# Antibody recognition of cell division protein SepF

The target is cell division protein SepF: MFNKIFSKKKEEEPKIEEFTEVPQEEEGKKVNIMIEKLEGLVDTDPIIKKVKEGNIVLAHIKNLRENNMEELKQSIGKIRTYTANMKGDVVGVGDEWLVVAPPSVEIKRN

The starting antibody Fv, with its heavy chain (HC) and light chain (LC) each numbered sequentially: VH: EVQLVESGGGLIQPGGSLRLSCVVSGFNIKSYEMSWIRQAPGKGLEWVSVIIFISLDLYADSVKGRFTISRDSSQNTLYLQMNSLRAEDTAVYYCARERGPLDAWGQGTLVTVSS VL: DIQMTQSPSPLSASVGDRVTITCQASQDISNLLNWYQQKPGKAPKLLIHDMDELHAGVPSRFSGSGSGTDFTFTISSLQPEDIATYYCQQSVLLYTTFGGGTKVEIK

Backbone model:
């Protein structure tokens, strides 16, 4: 119970022991790239949630494309609708991958 | 600058076939959704077909089984193969670039299906 | 299967008038509604996307509002070059549907 917050290190200094305080607002702006499988409509909600949380998702669609084209169409439609609502973006790469990006990430097309 | 140029329209008898082409420049056709939209004389806009990935194509009910959308990414060209044409297919056919909104359109090509 | 109903059609107004066109969707489409202008003999062009975002180069007298099922397109002060037919379009699904169009004419 003692909490002397303090260190905000202000100075520098001794940088010895307590040293690394818990980073409070470090600007660790790491953006995760998450590799997922889209194998059915049930996989869409987890993908959308990860994108809402600021992650890029690469979703492998090969199995669904080969086994159930109608469910693939529904799944891609749902993902595209939700990413459009959040001002994100989605594009296909090759014939097997979907790249889904949050609004903080711009997909550049050439 | 983005350009889309359709061609291949003309006069054809019912039951005939035509292939429309849309050559695009200023962007890579495989990076975007591509659509065909048609407009019968004096009427509104009607969506016909879209292709979003290499093999994911969708069609309006009125053209399913008769029309096929495709693209050739090496030539940056979109196609619409139209078979078993009917009088009600008479329209100006536009190709358009889509990402939700249709943000670039060609000038259209007229298809007239008449005896 | 989302039907889009536009009104009025047609619409006559004088230069300088505020013009309002409405679009109603048969089900909730959130803000995924776009507006197009088509002048005679020309292809349509995008004016407003995602309900209220002006497309690049579009004059600020054009605006959009609404949400859900009811949407409004407004020209704040009609100019002679705004004579055209205006279409709404839903972009919720992989396929799209357009409203029937509203032809705007000068009185």
């Amino acid at each position: 119970m003692f909490n002397k917050i303090f260190s905000k290190k202000k100075e520098e200094e001794p940088k010895i022991e307590e040293f690394t305080e818990v980073p409070q607002e470090e600007e660790g702006k790491k953006v995760n790239i998450m590799i997922e499988k889209l194998e059915g409509l049930v996989d869409t909600d987890p993908i959308i949630k990860k994108v809402k949380e600021g992650n890029i998702v690469l979703a492998h669609i090969k199995n669904l494309r080969e086994n159930n084209m109608e469910e693939l169409k529904q799944s891609i439609g749902k993902i595209r609708t939700y990413t459009a609502n959040m001002k994100g973006d989605v594009v296909g790469v090759g014939d097997e991958w979907l790249v889904v990006a949050p609004p903080s990430v711009e997909i550049k097309r050439n | 600058e983005v350009q889309l140029v359709e061609s291949g329209g003309g006069l054809i008898q019912p039951g005939g076939s035509l292939r429309l082409s849309c050559v695009v420049s200023g962007f890579n056709i495989k990076s975007y959704e591509m659509s065909w939209i048609r407009q019968a004389p004096g009427k509104g806009l009607e969506w016909v077909s879209v292709i979003i990935f290499i093999s994911l194509d969708l069609y309006a009910d009125s053209v399913k089984g008769r029309f096929t959308i495709s693209r050739d990414s090496s030539q940056n060209t979109l196609y619409l193969q139209m078979n078993s044409l009917r009088a009600e297919d008479t329209a100006v056919y536009y190709c358009a670039r889509e990402r939700g909104p249709l943000d670039a359109w060609g000038q259209g090509t007229l298809v007239t299906v008449s005896s | 299967d989302i039907q889009m109903t536009q009104s009025p059609s047609p619409l006559s107004a004088s230069v300088g008038d505020r013009v309002t066109i409405t679009c109603q969707a048969s089900q909730d489409i959130s803000n995924l509604l776009n507006w197009y202008q088509q002048k005679p003999g020309k292809a349509p062009k995008l004016l407003i996307h995602d309900m209220d975002e002006l497309h690049a180069g579009v004059p600020s007298r054009f605006s959009g509002s609404g949400s859900g099922t009811d949407f409004t397109f407004t020209i704040s002060s009609l100019q002679p070059e705004d004579i055209a037919t205006y279409y709404c379009q839903q972009s919720v699904l992989l396929y799209t549907t357009f409203g029937g169009g509203t032809k705007v004419e000068i009185k």

All structures and effects on binding described here are inferred by computation, not observed.

## Step 1: HC Ser55Tyr, LC Leu32His

HC Ser55Tyr with LC Leu32His gives a far poorer predicted binder, and the starting sequence remains the working design. Ser55 in CDR-H2 only grazes target Arg65, while Leu32 in CDR-L1 rests against the target's helical Thr81 and Ala84. The variant cannot be placed reliably, so added bulk and lost hydrophobic contact are only possible explanations.

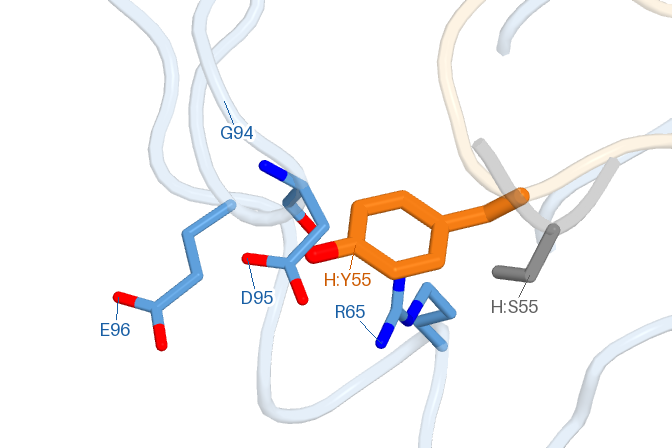
HC Ser55Tyr, overlaid on the earlier pose near target Arg65 and Asp95, with the old side chain gray, the new one orange and target residues blue. The close-ups each come from a single predicted structure, whose polar contacts are dashed; the description keeps to bonds found in a majority of the models.

## Step 2: HC Leu58Tyr, HC Gly100Ser, LC Leu94Trp

Together, HC Leu58Tyr, HC Gly100Ser and LC Leu94Trp make a comparable predicted binder, and are not kept. Tyr58 reaches target Lys73 and hydrogen-bonds to its backbone, while Ser100 gives up a faint contact with target Arg80. In CDR-L3, Leu94 lies across target Lys73, Gly77 and Arg80, but tryptophan retains only Gly77. Gains and losses may cancel.

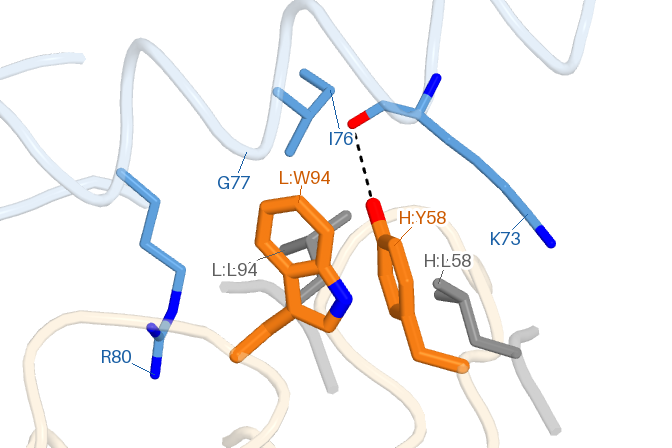
LC Leu94Trp and HC Leu58Tyr beside target Lys73, Ile76, Gly77 and Arg80.

## Step 3: LC Leu93His, LC Leu94Arg

The variant with LC Leu93His and LC Leu94Arg is a much poorer predicted binder and is dropped. The antibody repositions, and both residues disengage, losing the backbone hydrogen bond from position 93 to target Arg80 and the packing at 94. An arginine plausibly fits badly between the positive charges of target Lys73 and Arg80.

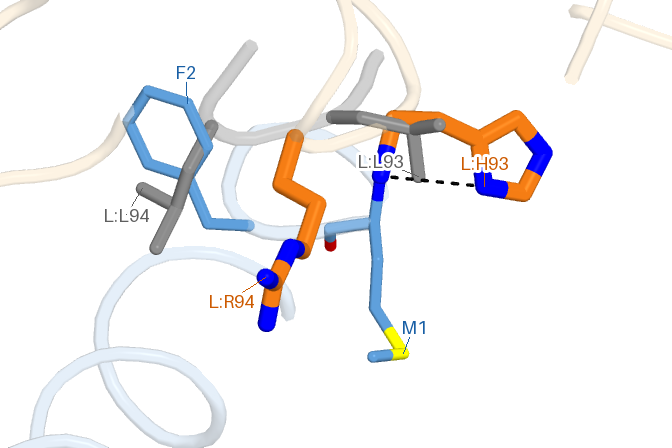
LC Leu94Arg and LC Leu93His with target Met1 and Phe2, the old binder overlaid on the new pose.

## Step 4: LC Ser30Gly, LC Leu94Tyr

LC Ser30Gly and LC Leu94Tyr yield a poorer predicted binder, leaving the working design unchanged. Glycine lacks the hydroxyl of Ser30, and the hydrogen bond to target Asn85 disappears. Tyr94 keeps target Lys73 but leaves Gly77 and Arg80. Like tryptophan, it covers less of this helix than leucine does.

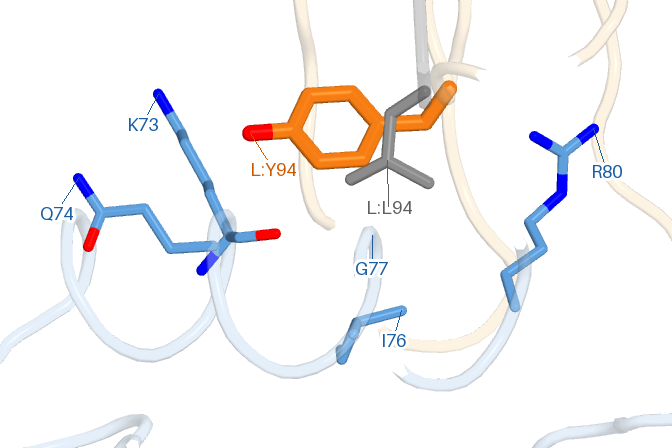
LC Leu94Tyr near target Lys73, Gly77 and Arg80.

## Step 5: HC Phe27Leu, HC Phe53Leu, LC Ser30His

A poorer predicted binder results from HC Phe27Leu, HC Phe53Leu and LC Ser30His, and none is retained. Position 27 loses a marginal contact with target Asn110. Phe53 covers the target strand residues Val91, Gly92 and Leu98, whereas the shorter leucine reaches Val90 and Val91. His30 fails to reproduce the hydrogen bond to target Asn85. LC Asp50 gains a salt bridge to target Lys87, apparently too little to compensate.

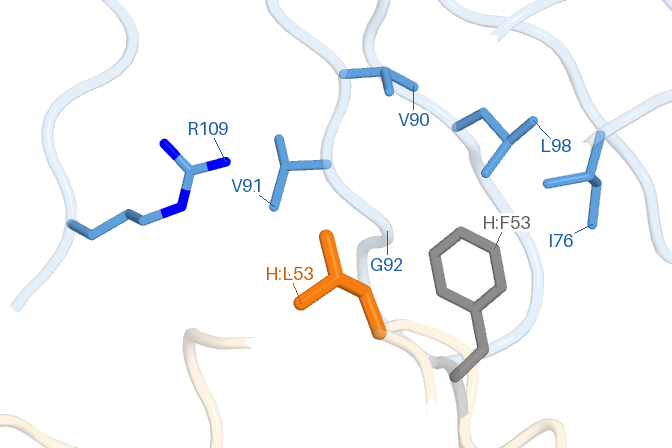
HC Phe53Leu beside target Val90, Val91, Gly92 and Leu98.

## Step 6: HC Ile54Phe, HC Leu56Ile

HC Ile54Phe with HC Leu56Ile produces a better predicted binder, which becomes the working design. Ile54 merely brushes target Asp95, but the phenylalanine ring settles among target Ile61, Ile76, Gly92, Asp95, Glu96, Trp97 and Leu98. Ile56 lies against target Leu72 and Lys73, where leucine met Met69 and Lys73. Burying the ring between helix and strands is the likeliest source of the gain, although the changes are not tested separately.

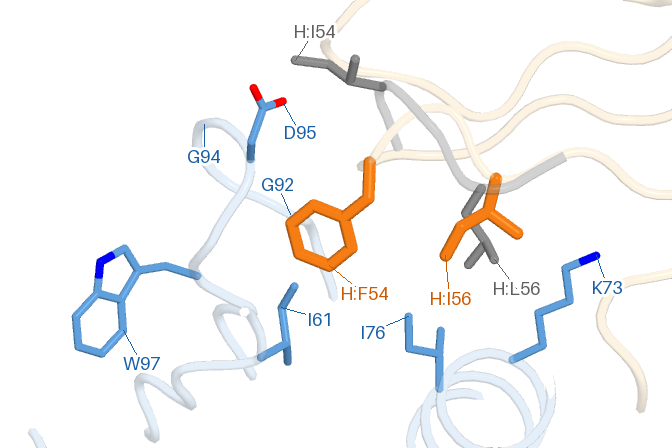
HC Ile54Phe and HC Leu56Ile among target Ile61, Lys73, Ile76, Gly92, Asp95 and Trp97.

## Step 7: HC Ile56Phe, HC Glu98Asp

With HC Ile56Phe and HC Glu98Asp, the antibody is a far poorer predicted binder, so both are discarded. Phe56 adds target Met69 and Ile76 to the contacts of isoleucine. In CDR-H3, Asp98 forms a salt bridge with target Arg80, which glutamate only skims in the working design. HC Arg99 stops resting against target Arg109, but the contacts do not explain so large a decline.

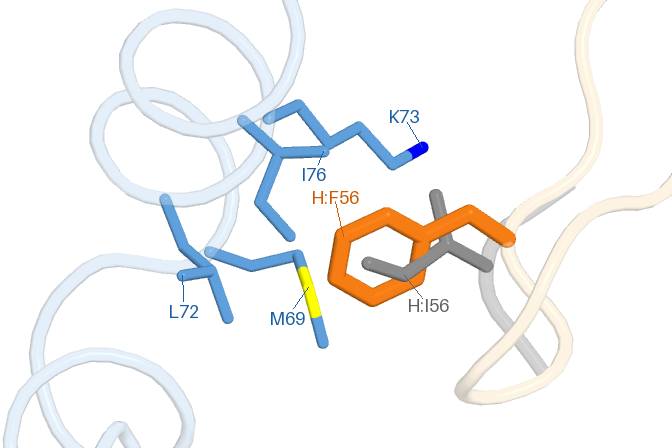
HC Ile56Phe against target Met69, Leu72, Lys73 and Ile76.

## Step 8: HC Phe27Gly, HC Glu33Tyr, LC Leu32Tyr

Combining HC Phe27Gly, HC Glu33Tyr and LC Leu32Tyr makes a much poorer predicted binder, which is set aside. Gly27 no longer reaches target Asn110. Tyr33 trades a salt bridge with target Arg80 for a neutral hydrogen bond and packing. LC Tyr32 bonds to the backbone of target Ala84 but leaves Asn85. HC Arg99 also loses its salt bridge to target Asp89, so weaker charge pairing may contribute.

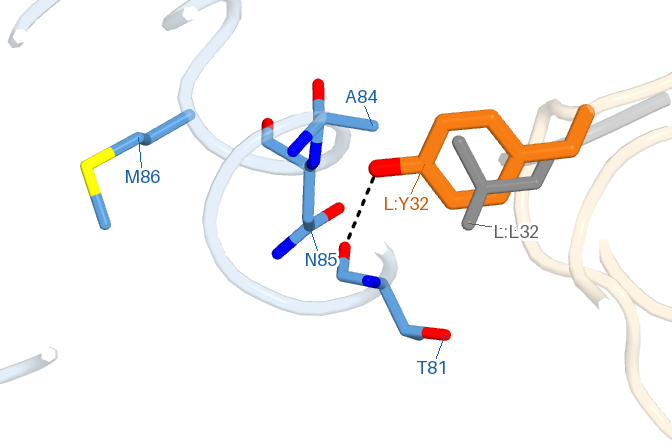
LC Leu32Tyr near target Thr81, Ala84 and Asn85.

## Step 9: HC Phe53Arg, LC Ser91Gly, LC Leu94Met

HC Phe53Arg, LC Ser91Gly and LC Leu94Met give a far poorer predicted binder and are not adopted. No dependable pose emerges. In the working design, Ser91 grazes target Arg80, Leu94 meets Gly77 and Arg80, and Phe53 covers Ile76, Val90, Val91, Gly92 and Leu98. Placing a charge on that nonpolar patch is a plausible cause.

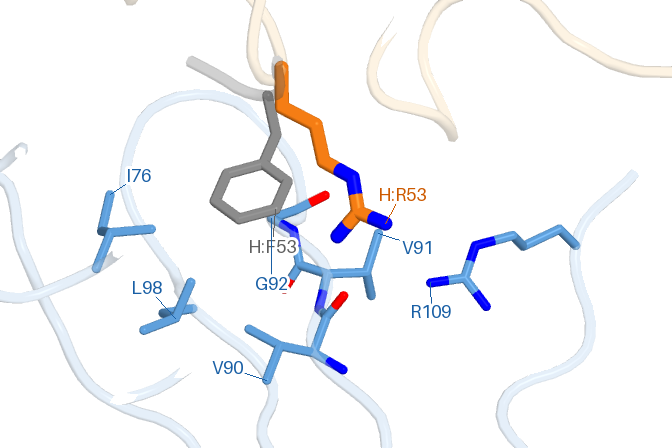
HC Phe53Arg overlaid on the earlier pose, near target Ile76, Val90, Val91 and Leu98.

## Step 10: HC Ile52Val, HC Arg99Phe, HC Gly100Ala

The changes HC Ile52Val, HC Arg99Phe and HC Gly100Ala leave a poorer predicted binder, and the working design stands. Positions 52 and 100 lose light contacts with target Ile76 and Arg80, respectively. Phe99 leans on Arg80, giving up arginine's salt bridge to target Asp89 and its contact with Arg109. This also removes a like-charge pairing with Arg109, but any relief seems outweighed by the losses.

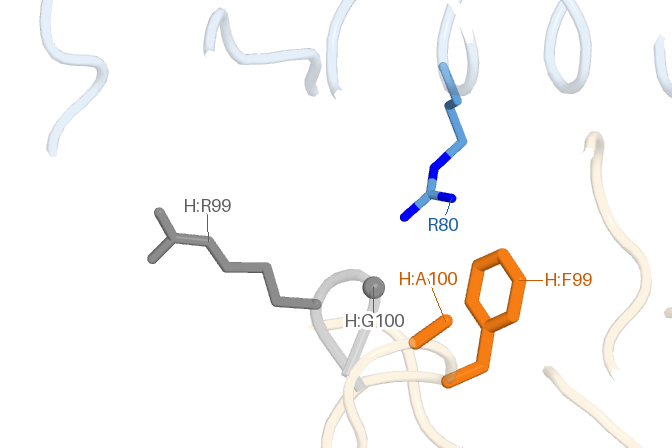
HC Arg99Phe and HC Gly100Ala near target Arg80, the old binder overlaid on the new pose.

## Step 11: HC Ser31Ile, HC Tyr32Asp

HC Ser31Ile and HC Tyr32Asp, both in CDR-H1, make neither a better nor a poorer predicted binder, and are not carried forward. Ile31 stays against target Arg109 without the backbone hydrogen bond. Asp32, despite its complementary charge, hardly reaches the arginine that tyrosine rests on. HC Arg99 also loses its salt bridge to target Asp89. The contacts do not explain why these losses are tolerated.

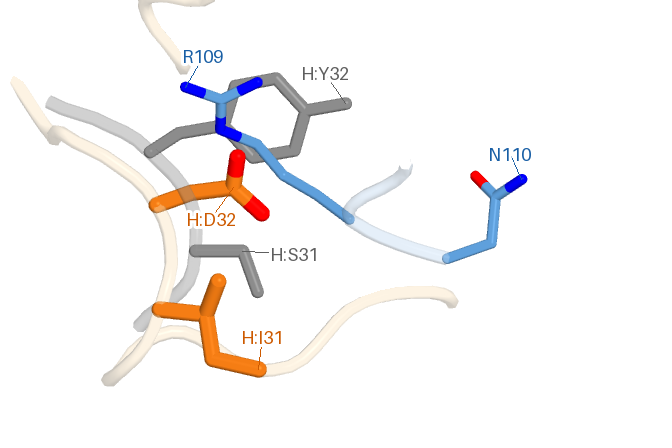
HC Ser31Ile and HC Tyr32Asp beside target Arg109 and Asn110.

## Step 12: HC Ser31Leu, HC Phe53Met, LC Asn31Ile

From HC Ser31Leu, HC Phe53Met and LC Asn31Ile comes a better predicted binder, and all three enter the working design. Leu31 keeps both the packing and the backbone hydrogen bond to target Arg109. Flexible, nonpolar Met53 covers the same patch as phenylalanine, while LC Ile31 brushes target Asn85 and Lys87. New salt bridges, from HC Lys30 to target Asp95 and HC Glu98 to target Arg80, may help, but no single change can be credited.

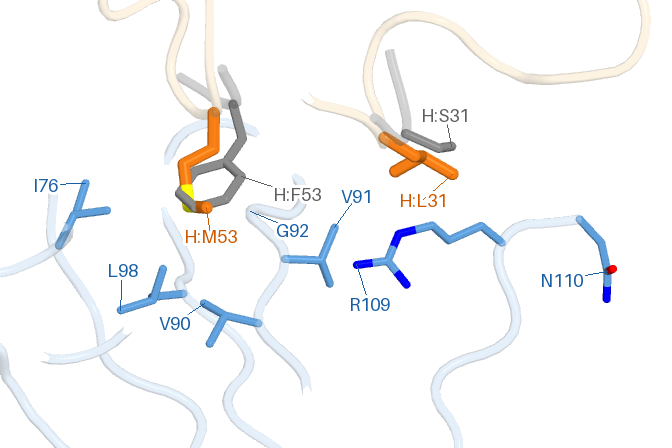
HC Phe53Met and HC Ser31Leu with target Ile76, Val90, Val91, Leu98 and Arg109.

## Step 13: HC Asn28Pro, HC Leu58Asp

Adding HC Asn28Pro and HC Leu58Asp gives a better predicted binder, now the working design. Neither old residue holds a consistent target contact at this stage. Pro28 rests against the target's terminal Asn110 and may stiffen CDR-H1. Asp58 forms a salt bridge with target Lys73, and HC Asp57 regains a backbone hydrogen bond to that lysine. Either change, or both, could account for the gain.

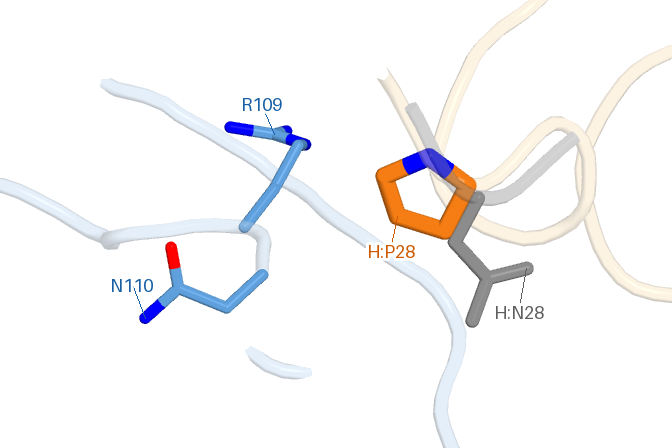
HC Asn28Pro beside target Arg109 and Asn110.

## Step 14: LC His55Gln, LC Thr96Phe

LC His55Gln with LC Thr96Phe is a poorer predicted binder and is not kept. Position 55 stays clear of the target, and Phe96 only just reaches target Arg80, which threonine does not. The backbone hydrogen bond to target Thr81 passes from LC Val92 to LC Leu93. These small rearrangements leave the decline unexplained.

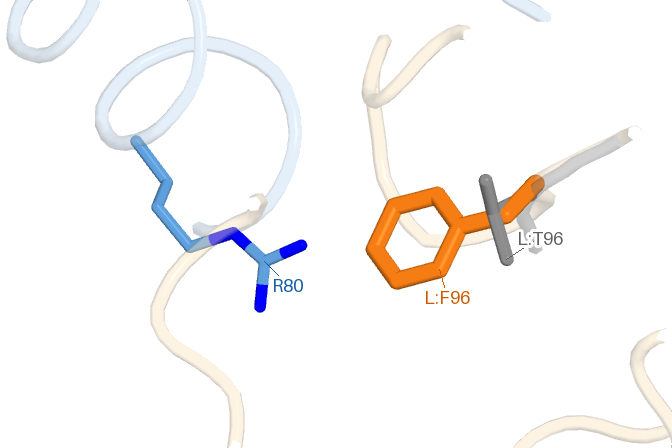
LC Thr96Phe near target Arg80, the old binder overlaid on the new pose.

## Step 15: HC Phe54Asp, LC Val92Ala

HC Phe54Asp and LC Val92Ala also make a poorer predicted binder, and both are rejected. Ala92 preserves the backbone hydrogen bond to target Thr81. Asp54 makes a backbone hydrogen bond to target Asp95, but brings like charges together and abandons the ring's hydrophobic contacts. The antibody moves, and HC Met53 leaves target Ile76, Val90 and Val91, suggesting that Phe54 anchors the loop.

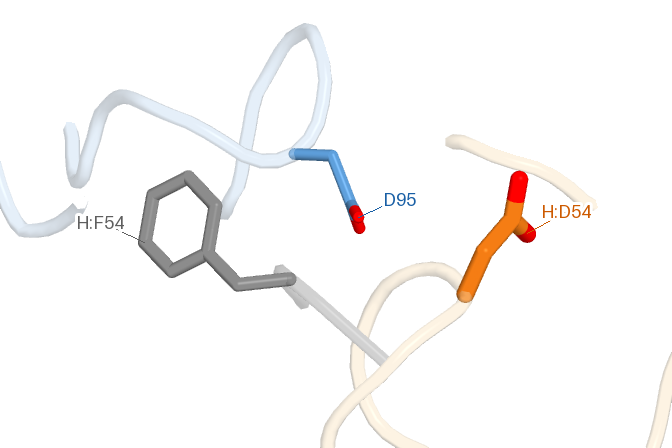
HC Phe54Asp near target Asp95, the old binder overlaid on the new pose.

## Step 16: HC Phe54Arg, LC Leu93Pro

HC Phe54Arg with LC Leu93Pro gives a far poorer predicted binder, so the working design is unchanged. Pro93 meets target Gly77, Arg80 and Thr81, where leucine only skims Arg80. Arg54 lies against target Asp95 and makes a backbone hydrogen bond to target Arg65, but vacates the hydrophobic site. The antibody again moves, taking HC Met53 off target Ile76 and Val90. Neither charge appears able to replace the ring.

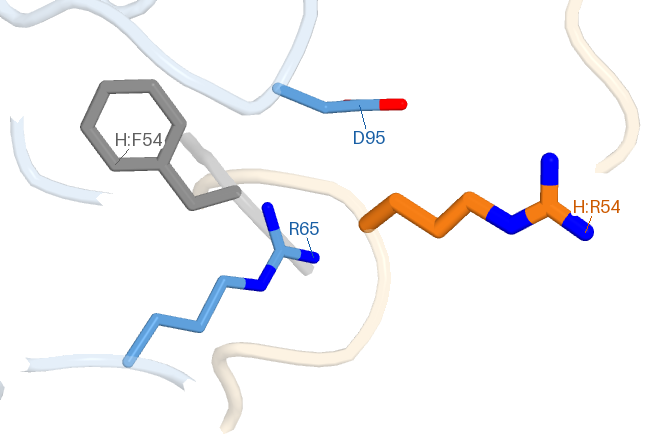
HC Phe54Arg near target Arg65 and Asp95, the old binder overlaid on the new pose.

## The final design and what SepF favors

The best design is that of step 13, a far better predicted binder than the start, with a confidently modelled interface. It carries HC Asn28Pro, Ser31Leu, Phe53Met, Ile54Phe, Leu56Ile and Leu58Asp, plus LC Asn31Ile.

Its sequence is: VH: EVQLVESGGGLIQPGGSLRLSCVVSGFPIKLYEMSWIRQAPGKGLEWVSVIIMFSIDDYADSVKGRFTISRDSSQNTLYLQMNSLRAEDTAVYYCARERGPLDAWGQGTLVTVSS VL: DIQMTQSPSPLSASVGDRVTITCQASQDISILLNWYQQKPGKAPKLLIHDMDELHAGVPSRFSGSGSGTDFTFTISSLQPEDIATYYCQQSVLLYTTFGGGTKVEIK

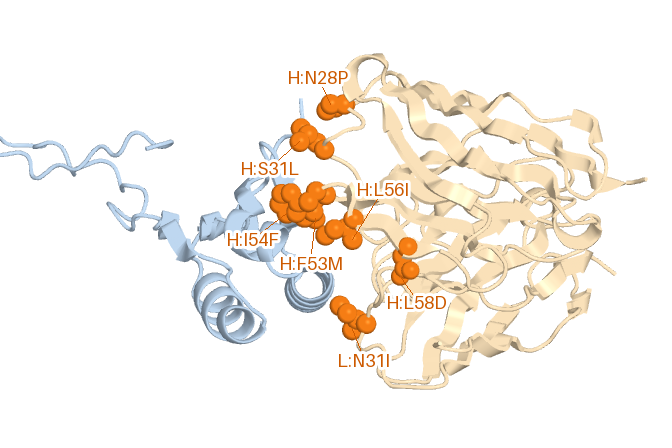
The final complex, with the target pale blue, the binder pale orange and side chains that differ from the start as orange spheres.

The predictions favor a hydrophobic CDR-H2 between the target's helix and strands. That means phenylalanine at HC 54 against target Ile61, Ile76, Trp97 and Leu98, methionine or phenylalanine at HC 53 over target Val90 and Val91, and isoleucine at HC 56 beside target Leu72.

Around this core, they favor complementary charges: HC Glu33 and Glu98 for target Arg80, HC Asp58 for target Lys73, HC Arg99 for target Asp89 and LC Glu53 for target Lys87. HC Pro28, Leu31 and Tyr32 cover the target's C-terminal Arg109 and Asn110. Along the target helix, the preferred designs keep leucines at LC 32 and 94, and LC Ser30 hydrogen-bonded to target Asn85.

The predictions argue against charge at HC 53 or 54, arginine at LC 94, and giving up the charges at HC 33 and 99. Larger rings at HC 55, HC 56 or LC 32 also appear only in poorer predicted binders, even where they add contacts. Because every step combines changes, these preferences are inferences from groups of substitutions.